A nanobody against 7,8-dihydroneopterin aldolase

The target is 7,8-dihydroneopterin aldolase from an Alphaproteobacteria bacterium.

Target sequence: MAKSLPQTGRGQVLPTRSSRKIVVRNLVLPARVGVYRHEQSTPQQVRINLELAIKNPQGPLDDEINNVVSYEDTVLSVKEVLEQGHINLVETLAEMIVDLCFVDERVEGVRVGIEKLHAIPEAESVGVEIERFRSEH

Starting nanobody, numbered sequentially along the chain: QVQLQESGGGLVQPGGSLRLSCAASGSISSIYVLGWYRQPPGKQREWVATIISNGPARYADSVKGRFAISRDNAKNTVYLQMNDLKPEDTAVYYCNANEGGDVSWGQGTQVTVSS

In silico complex, binder last:
């Protein structure tokens, strides 16, 4: 009988079901977004919701910020995207944020929602939501 | 998916400078996030710099103040200007494009900083 079982590099020993998310909820910021002329002259309030699905860490965190994905850096990155100048479509803004979040290789998935808060008077908000996961090779 | 090819690596003395180029097979104007990574000998690949579509850039702490990333959309090229090079900067340097989690990598260019 085998005293040890062969292991692949794929974690075929029973994995612990565990997941981590970085969450940014209801971030309200001014954004230059929209195709209409009145939207191009004044920033409008948008509400951003963001969830980053994170790979489980390979080693101990050691209470060290460099070993975790930072929600503060994520919020700063979103703010920098909004400061680039006018963007015509909220869909484009969402795609930019998704792409930026995937820079950290530990991010396995991104869900982003962006809502204009005042674009349609009868609605509390209108917008888009995108969820993406990394492609495998 | 865009094809990427790095160039400009080589052997340089400590304190020297190099400029790396990354040529894309097609337009990069609609690619919002471009970056540089490096793999030092015997280590895992590590992030170096990222540039967003209209120019905001971020850098790893180890290179901040010494390296500058830029993009020229008309030439479909991303650059990494590396100044004040140190032996620790020795690595294979890769550019990449991140399109919604679909990552395109170049083949890499070797940078060696040695006396």
């Amino acid at each position: 009988m085998a005293k040890s079982l062969p292991q692949t590099g794929r974690g075929q020993v029973l994995p612990t079901r565990s997941s981590r998310k970085i969450v940014v909820r209801n971030l309200v910021l001014p954004a230059r977004v929209g195709v209409y002329r009145h939207e191009q002259s004044t920033p409008q309030q948008v509400r951003i919701n963001l969830e980053l699905a994170i790979k489980n860490p390979q080693g101990p965190l050691d209470d060290e910020i460099n070993n975790v994905v930072s929600y503060e850096d994520t919020v700063l990155s979103v703010k920098e995207v909004l400061e680039q100048g006018h963007i015509n479509l909220v869909e484009t803004l969402a795609e930019m944020i998704v792409d930026l979040c995937f820079v950290d290789e530990r991010v396995e998935g991104v869900r982003v929602g962006i809502e204009k808060l005042h674009a349609i008077p009868e609605a509390e908000s209108v917008g888009v939501e995108i969820e993406r996961f990394r492609s495998e090779h | 998916q865009v094809q990427l090819q790095e160039s400009g690596g080589g052997l340089v003395q400590p304190g020297g400078s190099l400029r790396l180029s990354c040529a894309a097979s097609g337009s990069i104007s609609s690619i919002y996030v471009l970056g540089w990574y490096r793999q030092p000998p015997g280590k895992q690949r590590e992030w170096v710099a990222t540039i967003i579509s209209n120019g905001p850039a971020r850098y790893a702490d180890s290179v901040k103040g010494r390296f500058a990333i830029s993009r020229d959309n008309a030439k479909n090229t991303v650059y990494l200007q590396m100044n004040d090079l140190k032996p620790e900067d020795t690595a294979v340097y890769y550019c990449n494009a991140n399109e919604g989690g679909d990552v395109s990598w170049g083949q890499g260019t070797q940078v060696t900083v040695s006396s």

All structures and outcomes here are predictions, with no binding measurements behind them.

1. Changing binder threonine 50 to aspartate, in CDR2, gives a design that ranks worse than the start. Thr50 only grazes target Val103, and with Asp50 the nanobody cannot be placed reliably on the target. A carboxylate may be costly so near a hydrophobic side chain, where it would shed water without gaining a partner. The starting sequence remains the template, the best design so far, on which the next edit is made.

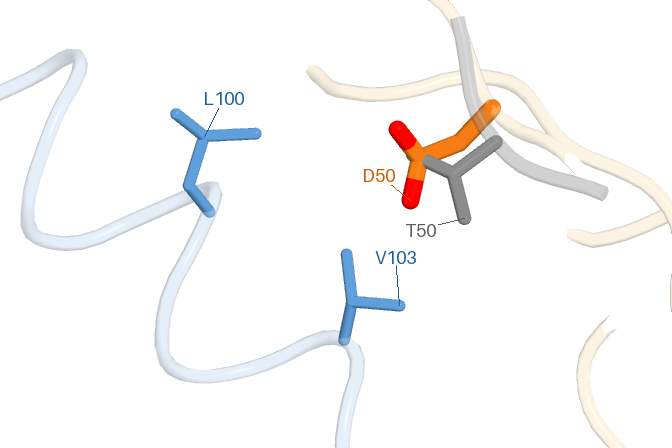
Threonine 50 to aspartate, with the old side chain in gray, the new one in orange, and target Leu100 and Val103 in blue. These views use one predicted model apiece and draw its polar contacts as dashes; the text follows the consensus of the predictions, so the two can differ.

2. With isoleucine 52 to leucine, also in CDR2, the design ranks far higher and becomes the template. Ile52 rests against target Leu100, whereas Leu52 only brushes Leu100 and Gln84, so its own contacts do not explain the gain. Elsewhere, binder Tyr32 trades target Glu95 for Gln84, and binder Trp47 meets target Val103. Binder Asn98 moves its hydrogen bond from the backbone of target Phe102 to that of Asp99, and binder Asp102 loses its bond to target Ser135. Moving the side chain's branch away from the backbone may let the whole face settle differently.

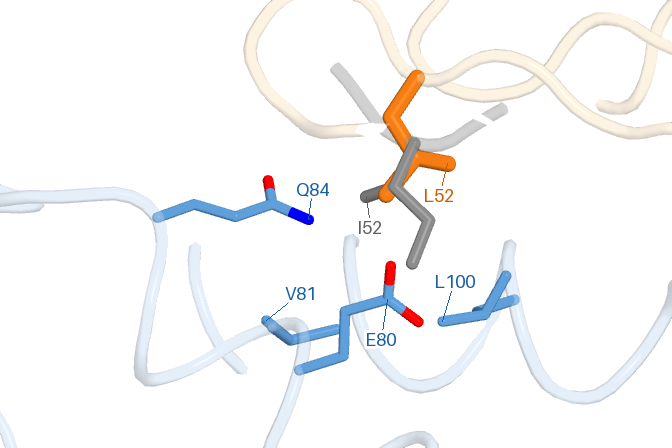
Isoleucine 52 to leucine, beside target Glu80, Val81, Gln84 and Leu100.

3. Glycine 101 to arginine, in CDR3, is predicted to destabilize the complex severely. Gly101 makes a main-chain hydrogen bond with the main chain of target Ser135, and the variant has no dependable binding mode. Where two backbones approach this closely, there is probably little room for a long side chain.

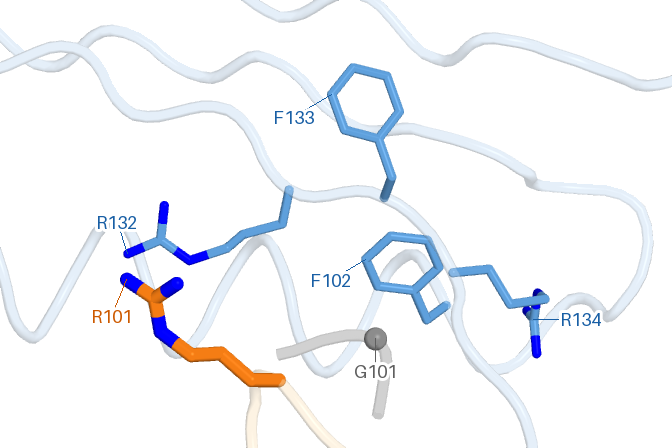
Glycine 101 to arginine, overlaid on the template's pose near target Phe102, Arg132, Phe133 and Arg134.

4. Two CDR3 edits, glutamate 99 to arginine and glycine 101 to threonine, together score far below the template. Binder Glu99 hardly reaches target Asp99, while Gly101 pairs with target Ser135; after the edits, the docking is uncertain. Losing the glycine is the natural suspect given design 3, but its effect cannot be separated from the charge reversal.

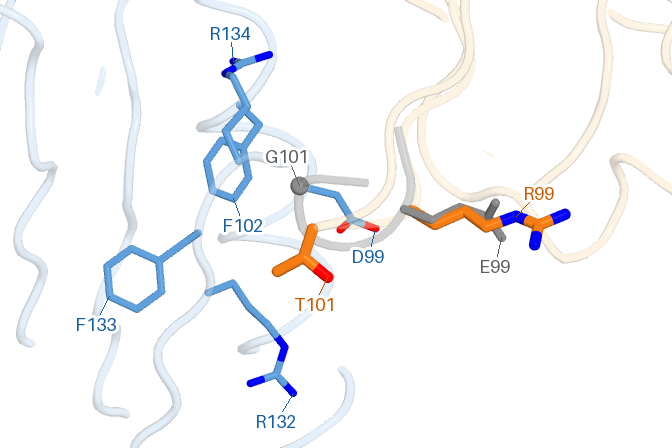
Glycine 101 to threonine and glutamate 99 to arginine, overlaid on the template's pose with target Asp99, Phe102 and Arg132 to Arg134.

5. Combining proline 56 to leucine in CDR2 with glutamate 99 to aspartate in CDR3 is expected to give a much weaker binder. Pro56 lies against target Glu80 in the template, and binder Glu99 is marginal to the interface. The variant's placement is too uncertain to read new contacts. Leucine could reshape or crowd the CDR2 turn, though either edit may be responsible.

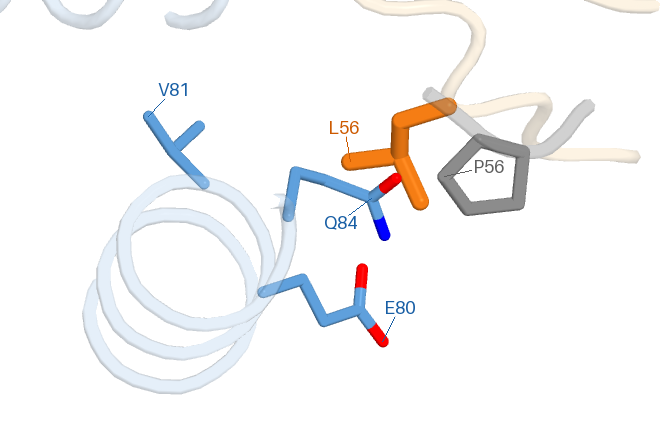
Proline 56 to leucine, with target Glu80, Val81 and Gln84.

6. Arginine 58 to leucine, in CDR2, ranks far lower. Arg58 hydrogen-bonds to target Ser77 and lies along Glu80, forming a salt bridge with it. Leucine can supply neither polar interaction, and no convincing complex emerges. This acidic spot on the target helix appears to need a long, positively charged partner.

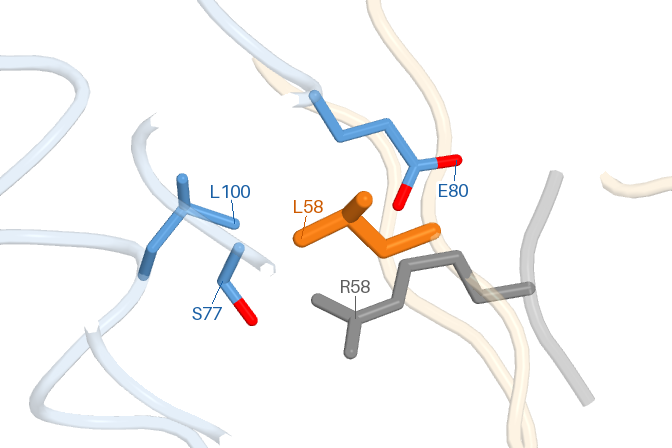
Arginine 58 to leucine, with target Ser77, Glu80 and Leu100.

7. Tyrosine 32 to phenylalanine in CDR1, together with proline 56 to glycine in CDR2, is predicted to stabilize the complex, and both edits enter the template. Tyr32 hydrogen-bonds to target Gln84 and contacts Gln84, Met96 and Asp99. Lacking the hydroxyl, Phe32 sits against Val81, Gln84 and Met96, a more hydrophobic setting that suits a plain ring. Gly56 gives up the proline's contact with target Glu80 and finds no lasting replacement. Meanwhile, binder Asn54 gains packing and a hydrogen bond with target Gln84, binder Asn98 switches back to the backbone of target Phe102, and binder Arg58 loses its packing against Glu80 while keeping the salt bridge. A better-seated ring, a freer turn or both could account for the gain.

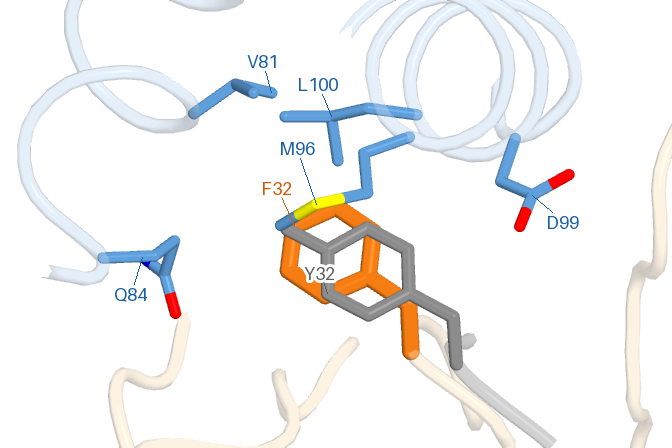
Tyrosine 32 to phenylalanine, among target Val81, Gln84, Met96, Asp99 and Leu100.

8. The design carrying asparagine 98 to tyrosine, in CDR3, ranks far worse. Asn98 touches target Phe102 and hydrogen-bonds to its backbone, whereas the tyrosine variant settles into no reliable orientation. The large, rigid ring is probably more than this space can hold.

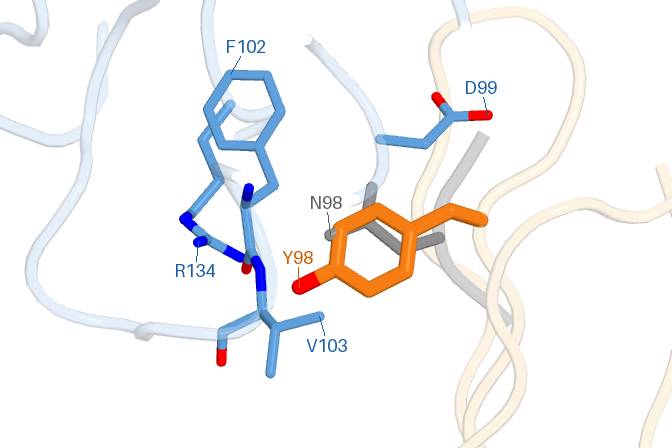
Asparagine 98 to tyrosine, overlaid on the template's pose with target Asp99, Phe102, Val103 and Arg134.

9. At the same position, asparagine 98 to isoleucine scores above the template and is carried forward. Ile98 gives up the hydrogen bond but nestles against target Asp99, Phe102 and Val103. Further along CDR3, binder Asp102 gains packing and a hydrogen bond with target His137, and binder Val103 meets target Arg134. The site seems to prefer a medium-sized aliphatic group, which suggests that tyrosine's problem is its bulk or shape more than the lost bond.

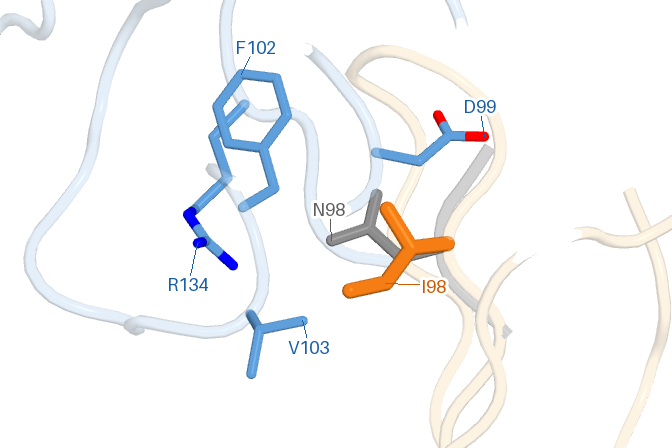
Asparagine 98 to isoleucine, with target Asp99, Phe102, Val103 and Arg134.

10. Valine 33 to histidine in CDR1 and glycine 100 to valine in CDR3 are together predicted to destabilize the complex greatly. In the template, Val33 covers target Asp99 and Leu100, and the backbone of binder Gly100 hydrogen-bonds to target Asp99. In the variant the nanobody shifts: His33 bonds to target Glu80 while still touching Leu100, and Val100 lies on target Met96. Binder Phe32 and Gln44 gain hydrogen bonds to target Gln84 and Arg106, respectively, but binder Gln1 leaves target His137, and binder Tyr37 swaps its bond to the backbone of target Val103 for simple packing. Added bulk at either position may lever the binder out of its preferred seat, a cost the new contacts do not repay.

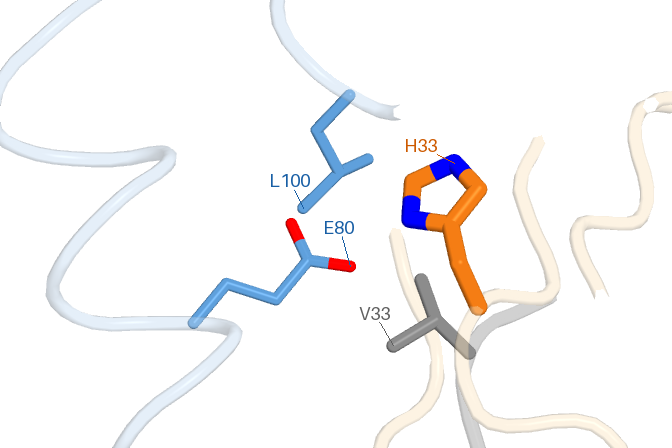
Valine 33 to histidine near target Glu80 and Leu100, with the old binder overlaid on the new pose.

11. Asparagine 54 to aspartate, in CDR2, ranks about level with the template, which is kept. Both side chains touch target Gln84 and hydrogen-bond to it. The glutamine amide can donate a bond to either an amide or a carboxylate oxygen, which may be why the added charge is tolerated.

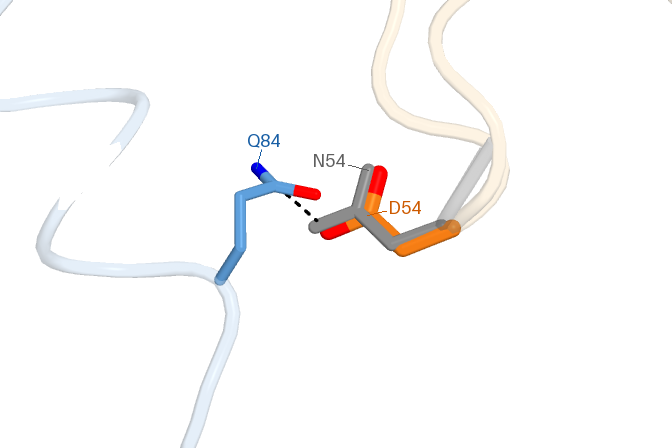
Asparagine 54 to aspartate, beside target Gln84.

12. Arginine 58 to lysine leaves the ranking essentially unchanged, and the template retains arginine. Lys58 preserves the salt bridge to target Glu80 but loses the hydrogen bond to Ser77. Set beside the leucine of design 6, this suggests that the positive charge matters and the serine contact is dispensable.

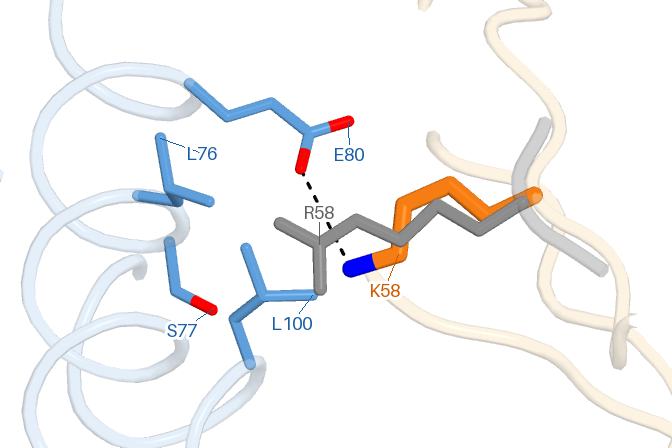
Arginine 58 to lysine, with target Leu76, Ser77, Glu80 and Leu100.

13. With asparagine 54 to tryptophan, the design scores about the same as the template and is not adopted. Trp54 still hydrogen-bonds to target Gln84 and spreads over Val81, Gln84 and Met96. However, binder Phe32 loses touch with target Gln84, as does binder Leu52 with target Glu80. The indole seems to gain its contacts at its neighbours' expense.

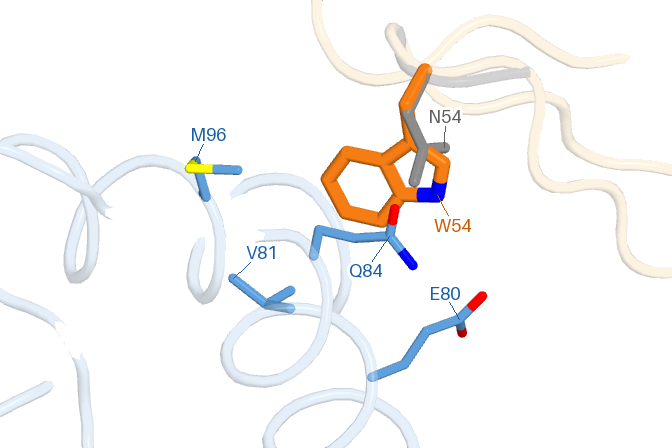
Asparagine 54 to tryptophan, with target Glu80, Val81, Gln84 and Met96.

14. Leucine 52 to lysine is expected to give neither a stronger nor a weaker binder, so leucine stays. In the current template Leu52 leans on target Glu80; Lys52 forms a salt bridge with that residue and lies against target Leu100. The cost of desolvating the charges may cancel the benefit of pairing them. Neither residue branches next to the backbone as isoleucine does, which fits a preference based on shape.

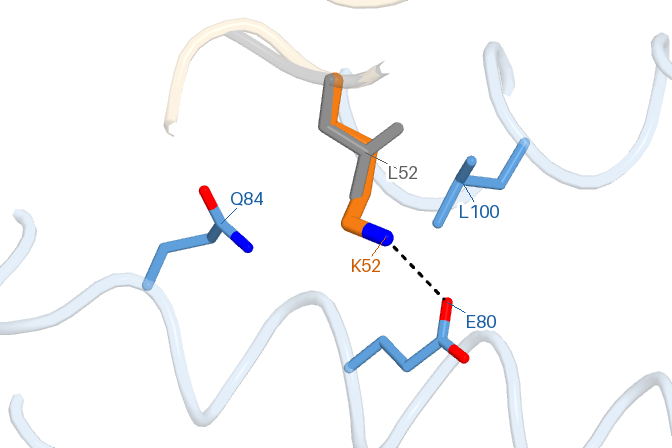
Leucine 52 to lysine, with target Glu80, Gln84 and Leu100.

15. Glutamate 99 to isoleucine, in CDR3, ranks alongside the template and is not carried forward. Either side chain makes only glancing contact with target Asp99, so removing the like charge apparently relieves little repulsion. Target Glu136 gains a salt bridge with binder Arg45 and contact with binder Trp105, to no evident advantage.

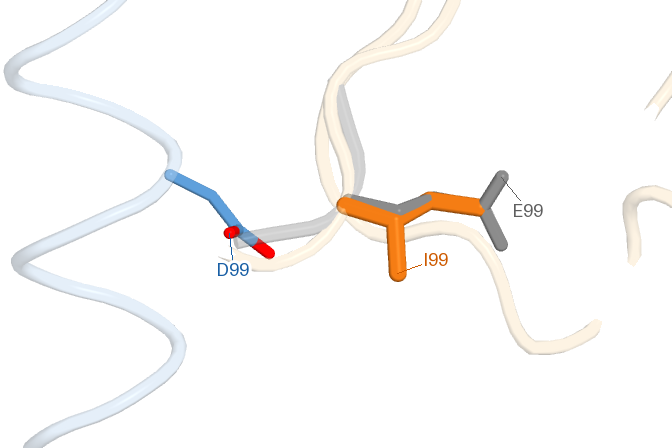
Glutamate 99 to isoleucine, near target Asp99.

16. Pairing valine 33 to glycine in CDR1 with valine 103 to isoleucine in CDR3 gives a design that scores far below the template. Val33 normally fits against target Asp99 and Leu100, while binder Val103 rests on target Arg134 and makes backbone-to-backbone hydrogen bonds with Ser135 and His137. The variant yields no trustworthy complex. Glycine would leave a gap over the helix, making it the likelier cause, but the bulkier isoleucine cannot be excluded.

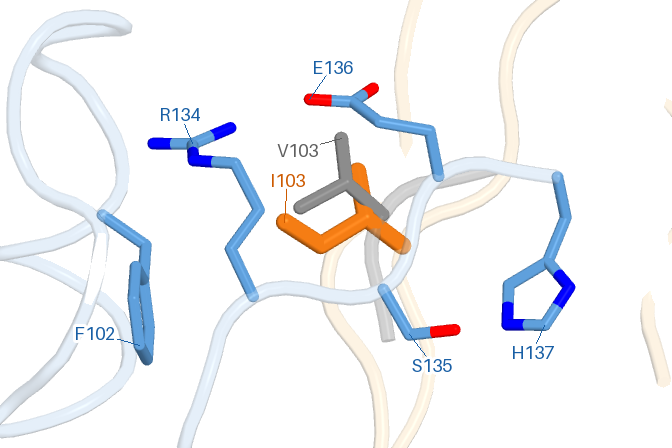
Valine 103 to isoleucine, overlaid on the template's pose with target Phe102 and Arg134 to His137.

17. Isoleucine 98 to methionine scores on a par with the template, which stays as it is. Met98 contacts the same target residues, Asp99, Phe102 and Val103, and binder Trp105 adds packing against target Glu136. A flexible hydrophobic chain of similar volume apparently fills the site equally well.

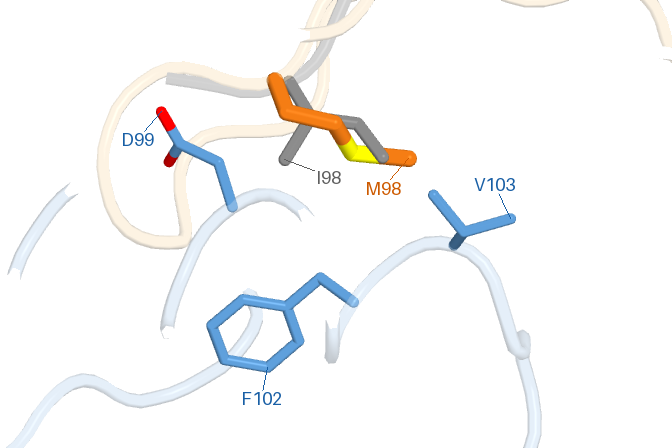
Isoleucine 98 to methionine, with target Asp99, Phe102 and Val103.

The best design overall is design 9, which carries tyrosine 32 to phenylalanine, isoleucine 52 to leucine, proline 56 to glycine and asparagine 98 to isoleucine. It ranks far better than the start, and its interface is predicted with confidence.

Final sequence: QVQLQESGGGLVQPGGSLRLSCAASGSISSIFVLGWYRQPPGKQREWVATILSNGGARYADSVKGRFAISRDNAKNTVYLQMNDLKPEDTAVYYCNAIEGGDVSWGQGTQVTVSS

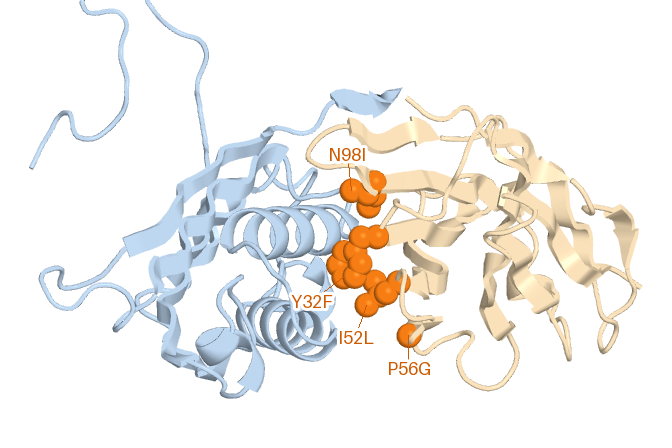
The whole final complex, with the target in pale blue, the binder in pale orange and the side chains that differ from the start as orange spheres.

The predictions favor a binder that covers the target's helices with well-fitted hydrophobic side chains: Phe32 against target Val81 and Met96, Val33 against target Asp99 and Leu100, and isoleucine or methionine at 98 against target Phe102 and Val103. In CDR2 they favor arginine or lysine at 58 to pair with target Glu80, and leucine or lysine at 52. Position 54 accepts asparagine, aspartate or tryptophan, each hydrogen-bonding to target Gln84. Phe32 and Gly56 are supported only as a pair.

The modelled interface also runs along the target's terminal strand, where binder Gly101, Val103 and Trp105 pair with the backbone at Ser135 and His137. Beside it, framework Tyr37 bonds to the backbone of target Val103, and framework Arg45 forms a salt bridge with target Glu105.

The predictions argue against aspartate at binder position 50, losing the positive charge at 58, tyrosine at 98 and replacing Gly101. Binder Val33, Gly100 and Val103 are best kept, and leucine at 56 avoided, although that evidence comes only from paired edits. Extra contacts alone do not reliably improve the ranking; the favored side chains appear to be those that fit without disturbing the rest of the interface.